Designing a minibinder against Hcp

The most distinctive residue of this site is a methionine on a helix of the target, whose greasy side chain lies near a proline, with polar and glycine-rich loops to either side. The target is Hcp, the tube protein of the bacterial type VI secretion system, and the binder is a helical minibinder of 63 residues.

Target sequence: MANDMFLKIDGVDAESTDHKHKGEIDLLSWSWGASNAGSMALGGGGGAGKVAMQDFSFSMTMNKASPVLMQYCATGKHIGKAVLTCRKAGENPLEFLIITFEDLIISSYQTGSSGGEAGLPTDSVSFNFSKITQDYVPQTAKGAGEGKVSKAYNLKTNKAA

Starting binder: SESPEERTARILERLFDEWMRLMDEYEPVKDDGSPAAKAARRRLVAQIWRVQQRLQRIMRARQ

Predicted complex (target, then binder):
């Protein structure tokens, strides 16, 4: 059915009531990506394009983490780690994707429109980071003898490889 | 005596503290369906919005 998405940021208390993710941020959405601006198509002499790592972005309903995150953005506070957990809902929930970010700084904080007397607004937040590790567990892994191993991507070592 | 920069920092600190207090008051009533909780949420949202506007105005002026 629906997926649950939790973000744990070091030093930041939020409002999730989930039994495994208490106090984490309940996310409404997230996105992350990378791009490569190739220089060869522009006549560059064999130079490879530069990979641009986009900041991680997420949205949430304003909650008690919001003033802390905005303050961290304004001061440029260094944060050691953040962990995104994506879980399939249902009777046998599976945490199928776990992304760990290290050495991050909140790069933007935006509050959506205030709807007057409606509930709290939706906030959009982004952060940069120096290292990302992605662990994936296939949904179809289910019997004895499933030896699936999560893959990790280290951006610092990936460049050296 | 307090410099203008020190006064601004103190005002921001108080506004962030007030925002944090309002969020702490909102959390226990955020999913409560009673008429009293609904009224409390509307009051708290209005207060949060006023703090947010003042914060944004001050932070924009410092850029």
């Amino acid at each position: 059915m629906a997926n649950d998405m939790f973000l744990k940021i070091d030093g930041v208390d939020a409002e999730s009531t989930d039994h495994k993710h208490k106090g984490e941020i309940d996310l409404l959405s997230w996105s992350w990506g990378a791009s490569n601006a190739g220089s060869m198509a522009l006549g560059g002499g064999g130079g490879a394009g530069k990979v641009a790592m986009q900041d991680f972005s997420f949205s949430m309903t304003m909650n008690k983490a919001s003033p802390v995150l905005m303050q961290y953005c304004a001061t440029g506070k260094h944060i050691g780690k953040a962990v995104l957990t994506c879980r399939k809902a249902g009777e046998n929930p599976l945490e199928f994707l776990i992304i760990t970010f290290e050495d991050l700084i909140i790069s933007s904080y935006q509050t959506g429109s205030s709807g007057g007397e409606a509930g709290l607004p939706t906030d959009s937040v982004s952060f940069n980071f120096s290292k990302i590790t992605q662990d994936y567990v296939p949904q179809t892994a289910k019997g004895a003898g499933e030896g699936k191993v999560s893959k990790a991507y280290n951006l610092k070592t990936n460049k050296a490889a | 005596s307090e410099s203008p920069e020190e006064r601004t920092a103190r005002i921001l600190e108080r506004l962030f503290d007030e925002w944090m207090r309002l969020m702490d008051e909102y959390e226990p009533v955020k999913d409560d369906g009673s008429p009293a909780a609904k009224a409390a949420r509307r009051r708290l949202v209005a207060q949060i919005w006023r703090v947010q506007q003042r914060l944004q105005r001050i932070m924009r002026a410092r850029q």

Every structure and every verdict on binding here is a computed prediction, with no experiment behind it.

The methionine is Met70. Binder residues Phe16, Trp19, Met20 and Met23, all on the first helix, cover the target patch made up of Met62, Pro67, Met70 and their neighbors. Further along that helix, Glu27 forms a salt bridge with target Lys64 and Lys30 forms one with target Glu15. Binder Tyr26 joins Val45 and Ile48 of the second helix around target Leu120. Each variant is built on the best design so far and compared with it.

When Met23Ile, Asp24Asn, Glu27Phe and Ile48Ser are introduced into the starting design, predicted binding is greatly weakened. No reliable pose emerges, so only the old contacts offer clues. Binder Met23 lies across target Met62, Asn63, Lys64 and Pro67, a reach that the shorter, branched isoleucine may lack. Serine also takes a hydrophobic partner away from target Leu120.

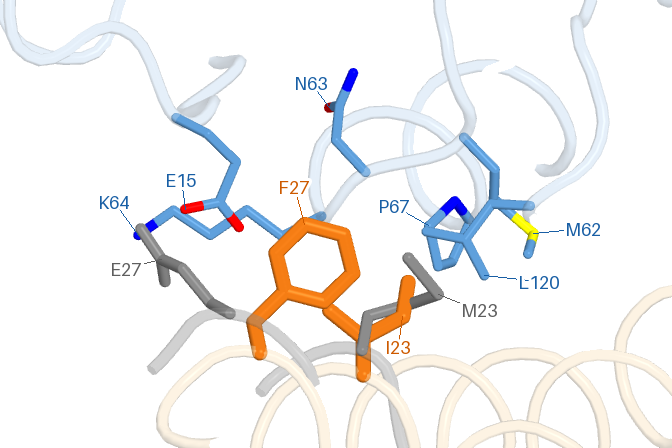
Met23Ile and Glu27Phe near target Glu15, Met62, Lys64 and Pro67, with old side chains in gray, new ones in orange and target residues in blue. In every panel, a dashed line is a polar contact in that particular model; the text goes by what most predictions agree on, which may be fewer bonds.

With Phe16Leu, Lys30His and Gln52His installed, the binder is expected to be far inferior, and it cannot be placed with confidence. Leucine offers less surface than binder Phe16 does to target Pro67, Met70 and Gln71. Histidine is short and mostly neutral, which probably makes it a poor substitute for lysine opposite target Glu15.

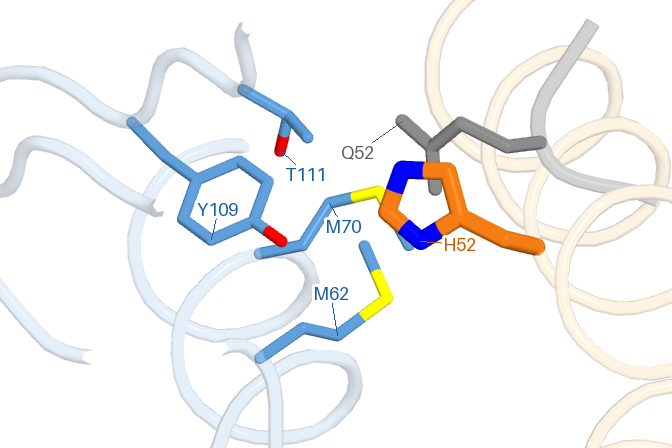
Gln52His beside target Met62, Met70, Tyr109 and Thr111.

Carrying Phe16Val, Met23Ala, Tyr26Ala and Glu27Asp, the binder forms a much weaker predicted interaction, with no dependable pose. All of these mutations shorten side chains on the first helix, plausibly leaving gaps over target Pro67, Met62 and Leu120 at once.

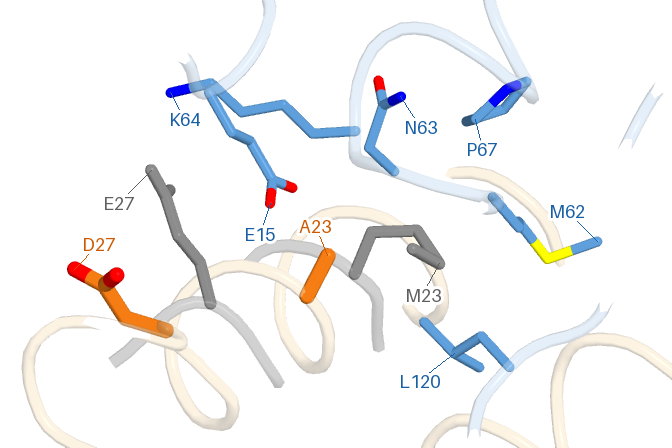
Met23Ala and Glu27Asp laid onto the earlier design's pose, near target Glu15, Met62, Lys64 and Pro67.

After Glu27Tyr, Val45Ala and Trp49Gln, the predicted affinity is lower. Binder Tyr27 still rests against target Glu15 but cannot keep the salt bridge to Lys64. On the second helix, Ala45 only grazes target Leu120, and Gln49 finds no lasting partner where tryptophan lay against target Ser114. A new contact between binder Gln52 and target Thr111 apparently does not make up for this.

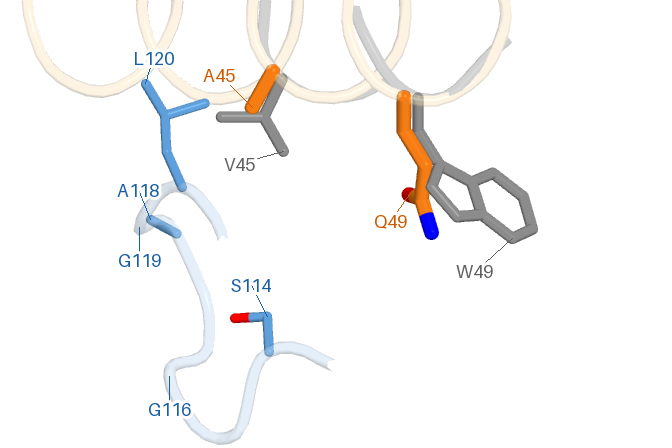
Trp49Gln and Val45Ala along the target loop containing Ser114, Ala118 and Leu120.

When Lys30Ala, Val45Asp and Gln52Ala go in, modelled binding falls sharply and the position of the binder becomes uncertain. Alanine removes the salt bridge to target Glu15. Aspartate puts a charge where valine meets target Leu120, which is likely costly because a leucine offers nothing in exchange for the water that a carboxylate must shed.

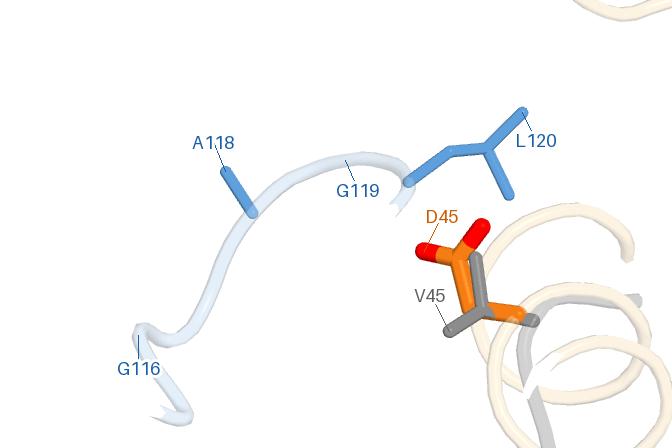
Val45Asp next to target Ala118, Gly119 and Leu120.

With Asp24Glu, Lys30Ala and Arg42Leu in place, the binder is predicted to be inferior. None of the new side chains keeps a consistent hold on the target. Binder Asp24 and Arg42 only brush it to begin with, so the lost bridge from Lys30 to target Glu15 is the likeliest cause. The packing of binder Glu27 against target Lys64 and of binder Val45 against target Leu120 also lapses.

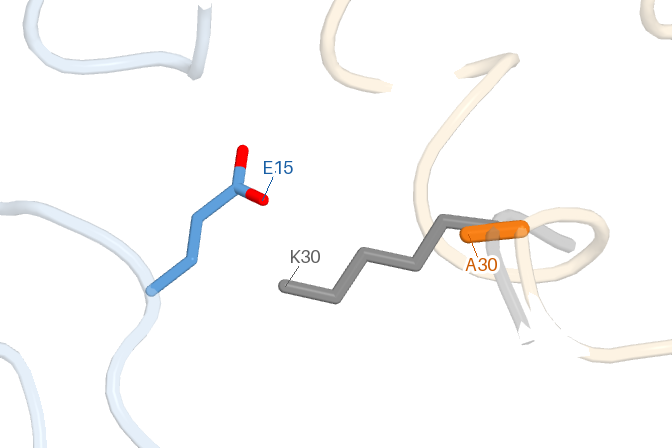
Lys30Ala opposite target Glu15.

Carrying Tyr26Trp, Glu27Arg and Lys30Arg, the binder makes a far weaker computed interaction, and no trustworthy pose is found. Arginine at position 27 could suit target Glu15, but it would also face the positive charge of target Lys64. The larger ring at position 26 may crowd target Leu120.

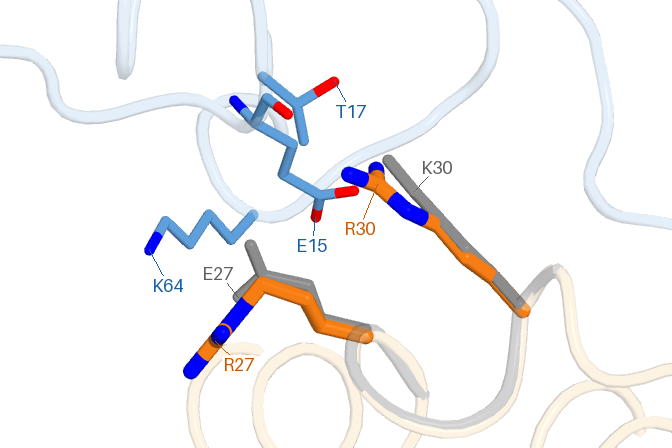
Glu27Arg and Lys30Arg laid onto the earlier design's pose, near target Glu15, Thr17 and Lys64.

After Phe16Met, Glu27Asn and Gln52Ile, the expected affinity is much lower. Binder Met16 touches the same target residues as the phenylalanine, Asn27 trades the Lys64 salt bridge for a hydrogen bond to target Glu15, and Ile52 stays marginal. Binder Met23 moves off target Lys64 and Pro67 toward Leu120. With contacts gained as well as lost, the size of the drop is hard to explain.

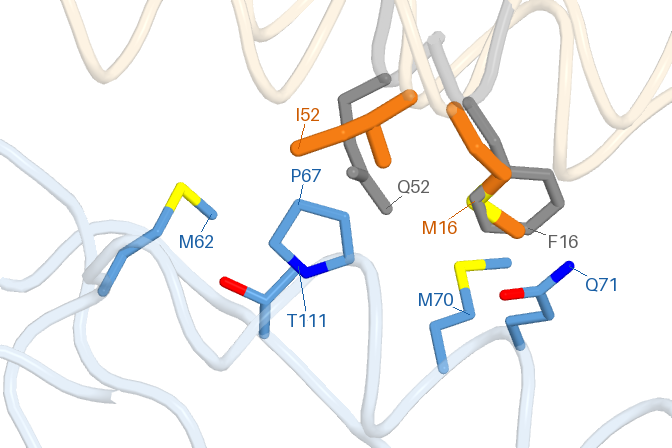
Phe16Met and Gln52Ile near target Met62, Pro67, Met70, Gln71 and Thr111.

When Phe16Trp, Lys30Asp and Gln52Lys are introduced, predicted binding is severely weakened, leaving no credible pose. Aspartate turns the attraction to target Glu15 into a likely repulsion. Lysine at position 52 brings a charge close to target Met62 and Met70, and tryptophan may be too bulky for position 16.

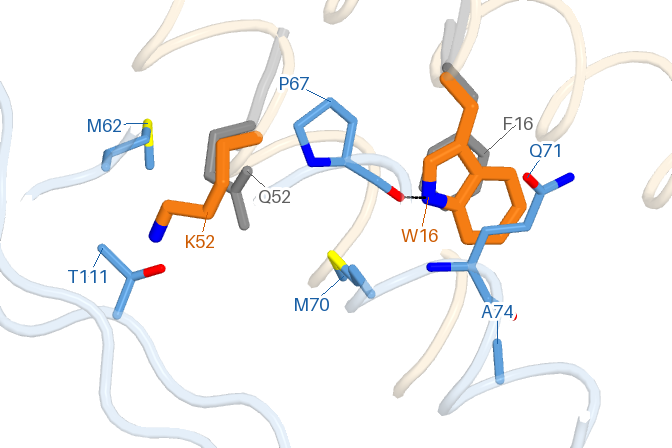
Phe16Trp and Gln52Lys near target Met62, Pro67, Met70, Gln71 and Thr111.

With Phe16Asn, Trp19Val, Glu27Gln and Trp49Asn installed, the binder proves far inferior in the prediction and does not settle anywhere convincingly. The aromatic rings that cover the target's Pro67 and Met70 give way to small side chains, as does the ring beside target Ser114. That probably leaves too little surface to bury.

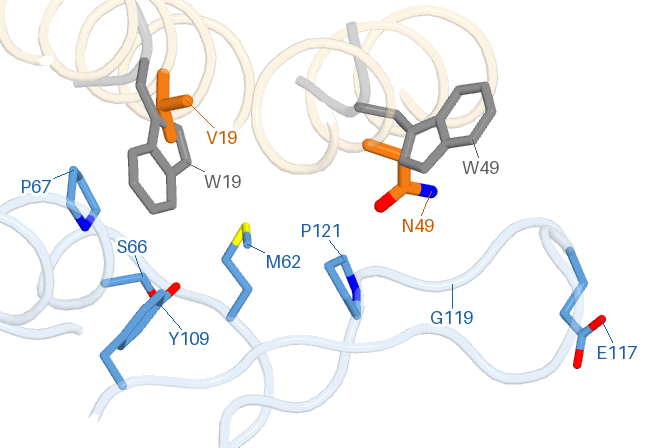
Trp49Asn and Trp19Val near target Met62, Ser66, Pro67, Gly119 and Pro121.

Carrying Phe16Tyr, Tyr26Phe, Trp49Asn and Met59Leu, the binder forms a weaker modelled interaction. Binder Phe26 keeps target Leu120 and binder Leu59 keeps target Ala74, so those swaps look mild. However, Tyr16 loses target Pro67, Asn49 has no stable partner, and binder Val45 slips off target Leu120. As with glutamine earlier, an amide at position 49 fails to engage the loop.

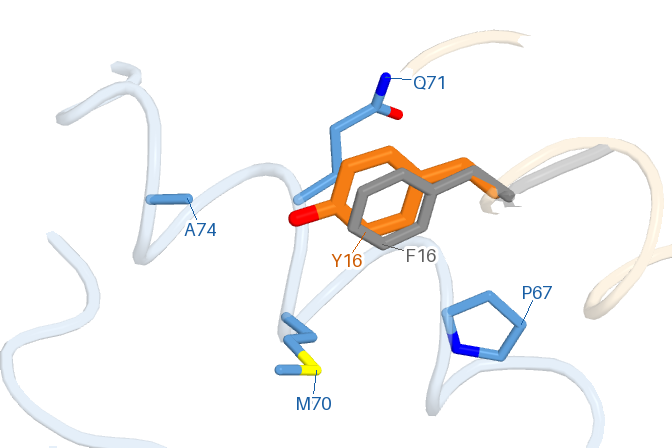
Phe16Tyr against target Pro67, Met70, Gln71 and Ala74.

After Trp19Phe, Met20Ala, Glu27Phe and Gln52Ala, the predicted affinity is higher. Binder Phe19 covers target Met62, Ser66, Pro67 and Met70 just as tryptophan does, and Ala20 keeps Pro67 while giving up Val68. Binder Phe27 lies against target Glu15 and Lys64, losing a salt bridge but also removing a negative charge that sat close to Glu15.

The smaller side chains at positions 19, 20 and 52 may let the helices seat differently, since binder Phe16 shifts from target Pro67 to Ala74 and binder Leu55 now reaches target Met70. No single mutation can take the credit. Glu27Phe and Gln52Ala both appear earlier in poor variants, which shows how much the accompanying changes matter. This becomes the best design so far, and all four mutations carry forward.

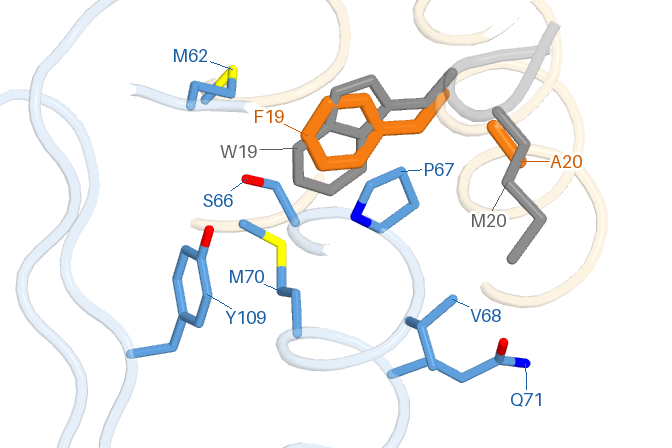
Trp19Phe and Met20Ala over target Met62, Ser66, Pro67, Val68 and Met70.

When Phe19Trp, Trp49Glu and Gln56Leu are introduced into this new design, computed binding is greatly weakened. The contacts alone do not show why. Binder Trp19 adds target Tyr109, Glu49 forms a hydrogen bond with target Ser113, and Leu56 meets target Met70 where glutamine met Thr111. Binder Ala20 does lose target Pro67, perhaps because the larger ring next to it changes how the helix sits.

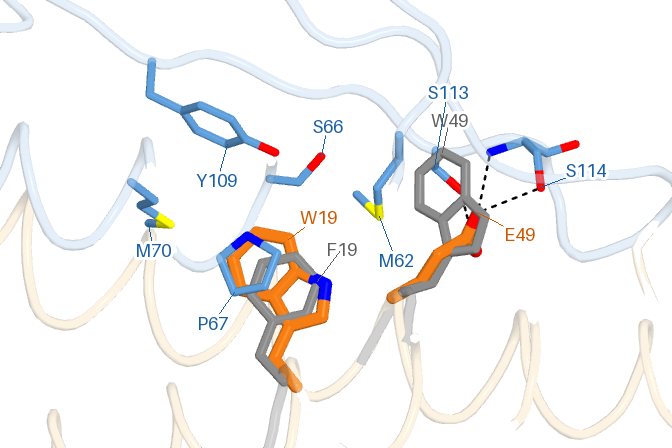
Phe19Trp and Trp49Glu near target Met62, Pro67, Met70, Tyr109 and Ser113.

With Phe16Ala, Met23Asn, Leu55His and Arg60Met installed, the binder is expected to be much poorer, and its placement is unreliable. Binder Phe16 and Leu55 both touch target Met70, while binder Met23 covers target Met62 and Pro67. Making these smaller or more polar probably dismantles the hydrophobic center of the interface.

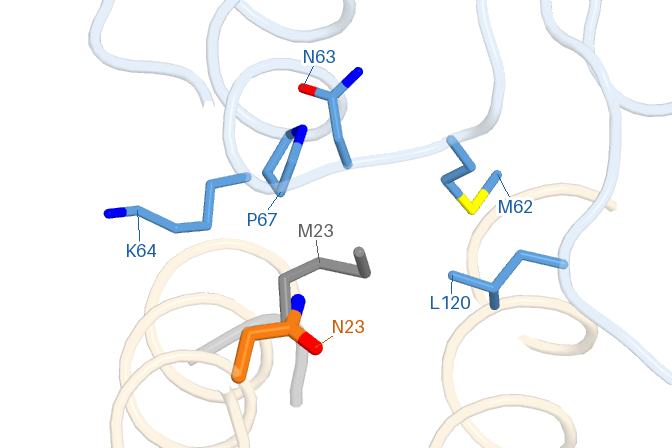
Met23Asn laid onto the earlier design's pose, near target Met62, Asn63, Lys64 and Pro67.

Carrying Phe19Trp, Pro28Ala, Trp49Glu and Gln56Leu, the binder forms a far weaker predicted interaction. This repeats the earlier set of mutations at positions 19, 49 and 56 with Pro28Ala added, and now there is no convincing pose either. Binder Pro28 makes no regular contact with the target, so any effect it has is presumably through the shape of the binder.

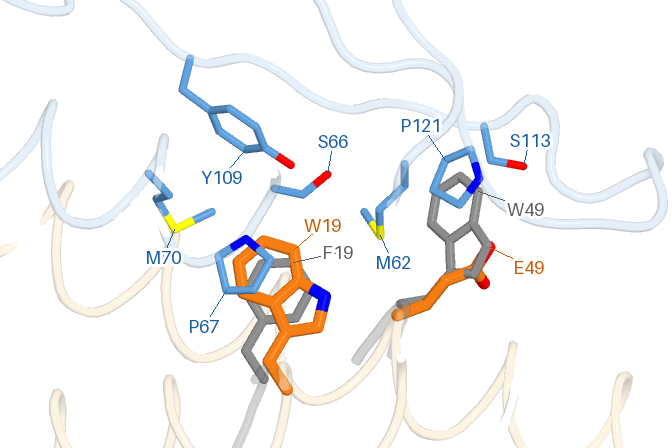
Phe19Trp and Trp49Glu near target Met62, Pro67, Met70, Ser113 and Pro121.

After Val45Ile, Trp49Glu and Gln56Leu, the expected affinity is higher. Binder Ile45 keeps target Gly119 and Leu120 with a slightly larger hydrophobic group, and Leu56 leaves target Thr111 to join the cluster around Met70. Where tryptophan simply lay on the loop, binder Glu49 makes hydrogen bonds to target Ser113 and the backbone of Ser114 while still touching Pro121. A carboxylate is a good acceptor for a loop with exposed hydroxyl and backbone NH groups.

Trp49Glu and Gln56Leu also occur in the poor variants that have Trp19 and Val45, so the difference lies in Phe19, Ile45 or both. All three mutations carry forward into the new best design so far.

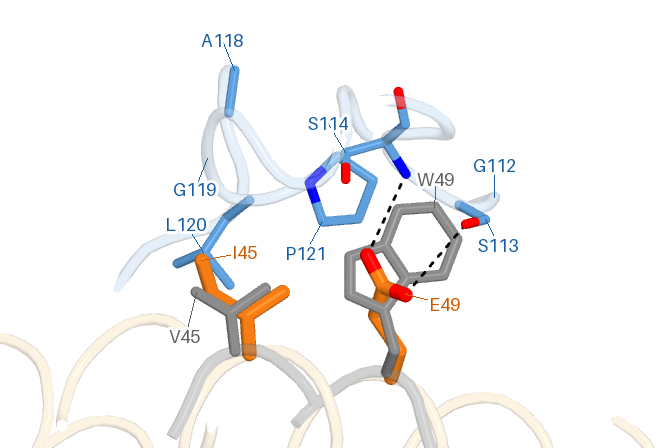
Trp49Glu and Val45Ile along target Ser113, Ser114, Gly119, Leu120 and Pro121.

When Phe16Tyr, Leu56Ile and Met59Phe are introduced, predicted binding drops steeply and the pose shifts. Binder Tyr16 touches target Pro67 in place of Met70, Gln71 and Ala74, all of which binder Phe59 now contacts, while Ile56 stays on Met70. Binder Phe19, Ala20 and Met23 lose target Met70, Pro67 and Met62 respectively. The added bulk seems to displace the first helix, and a new salt bridge from binder Asp24 to target Lys64 does not rescue it.

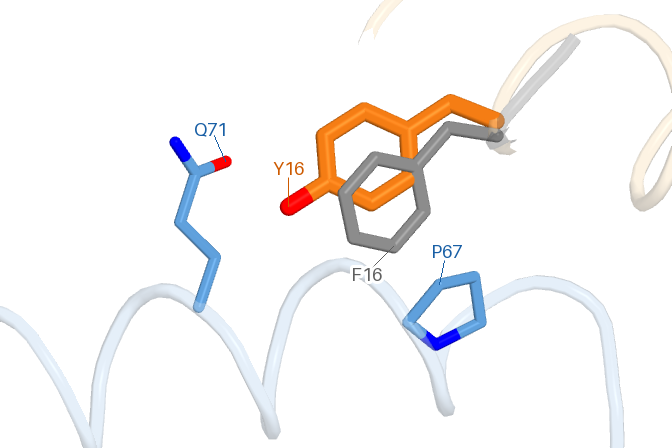
Phe16Tyr near target Pro67 and Gln71, with the old binder laid onto the new pose.

With Phe19Trp, Ala20Met, Ile45Val and Glu49Trp installed, all of them returns to starting residues, the binder is predicted to be far inferior. Binder Met20 and Val45 keep their partners, and Trp19 again reaches target Tyr109. Binder Trp49 lies on target Thr111, Gly112 and Pro121 without the hydrogen bonds that glutamate makes, and binder Phe27 loses target Lys64. Those losses may contribute, but Trp19 and Val45 are again present together and cannot be separated.

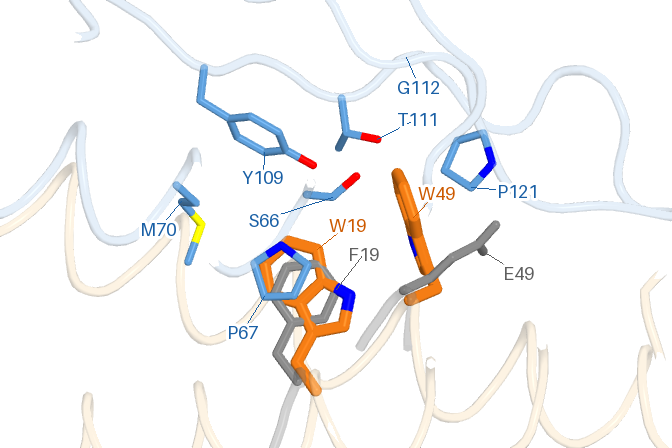
Phe19Trp and Glu49Trp near target Pro67, Met70, Tyr109, Gly112 and Pro121.

Carrying Phe19Met, Phe27Trp, Arg42Glu and Leu56Ile, the binder makes a much weaker computed interaction, with no well-defined pose. By this stage binder Arg42 forms a salt bridge with target Glu117, so glutamate there would probably be repelled. Methionine also replaces the flat ring over target Pro67 and Met70 with a flexible chain.

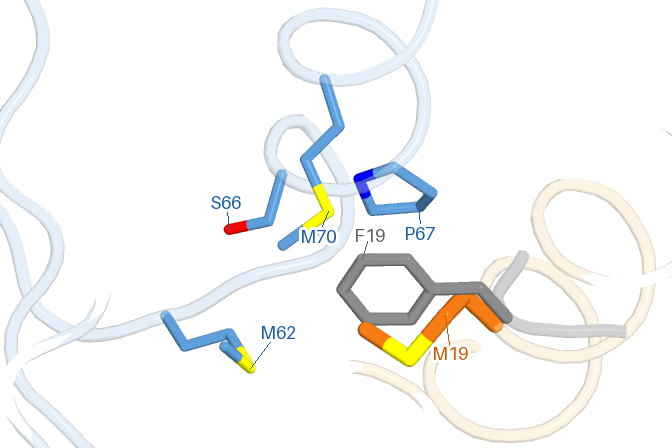
Phe19Met against target Met62, Ser66, Pro67 and Met70.

The best design overall is the one with Trp19Phe, Met20Ala, Glu27Phe, Val45Ile, Trp49Glu, Gln52Ala and Gln56Leu. It is predicted to bind far better than the starting design, and its interface is modelled with confidence.

Final binder: SESPEERTARILERLFDEFARLMDEYFPVKDDGSPAAKAARRRLIAQIERVAQRLLRIMRARQ

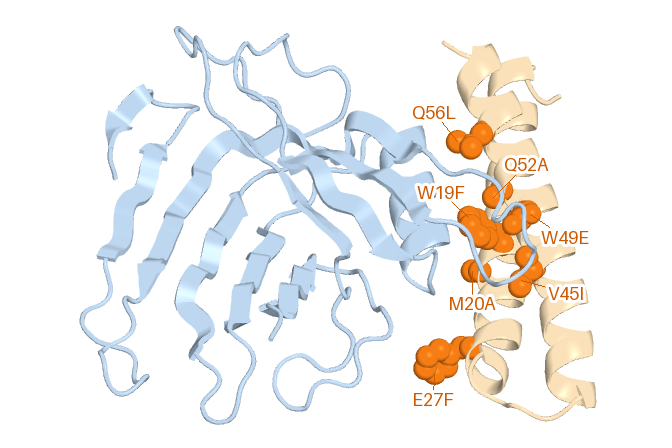
The whole final complex, with the target in pale blue, the binder in pale orange and the side chains that differ from the start as orange spheres.

What the predictions favor against Hcp is a snug hydrophobic cover for target Met62, Pro67, Met70 and Ala74. On the binder, that means phenylalanine at positions 16 and 19, methionine at 23 and 59, and leucine at 55 and 56, with small alanines at 20 and 52. Target Leu120 suits a second hydrophobic group, made of binder Tyr26, Ile45 and Ile48 with help from Met23. Around the edges, the favored binder has Phe27 against target Glu15 and Lys64, Lys30 paired with target Glu15, Arg42 paired with target Glu117, and Glu49 forming hydrogen bonds to the loop at target Ser113 and Ser114.

Because the mutations always come in groups, the cautions apply to combinations more firmly than to single residues. The predictions disfavor every variant that replaces binder Phe16, Met23 or Lys30. They also argue against small or charged side chains beside target Leu120, acids facing target Glu15 or Glu117, and extra bulk around target Met70, where a larger ring can add contacts in a design that is still predicted to bind less well.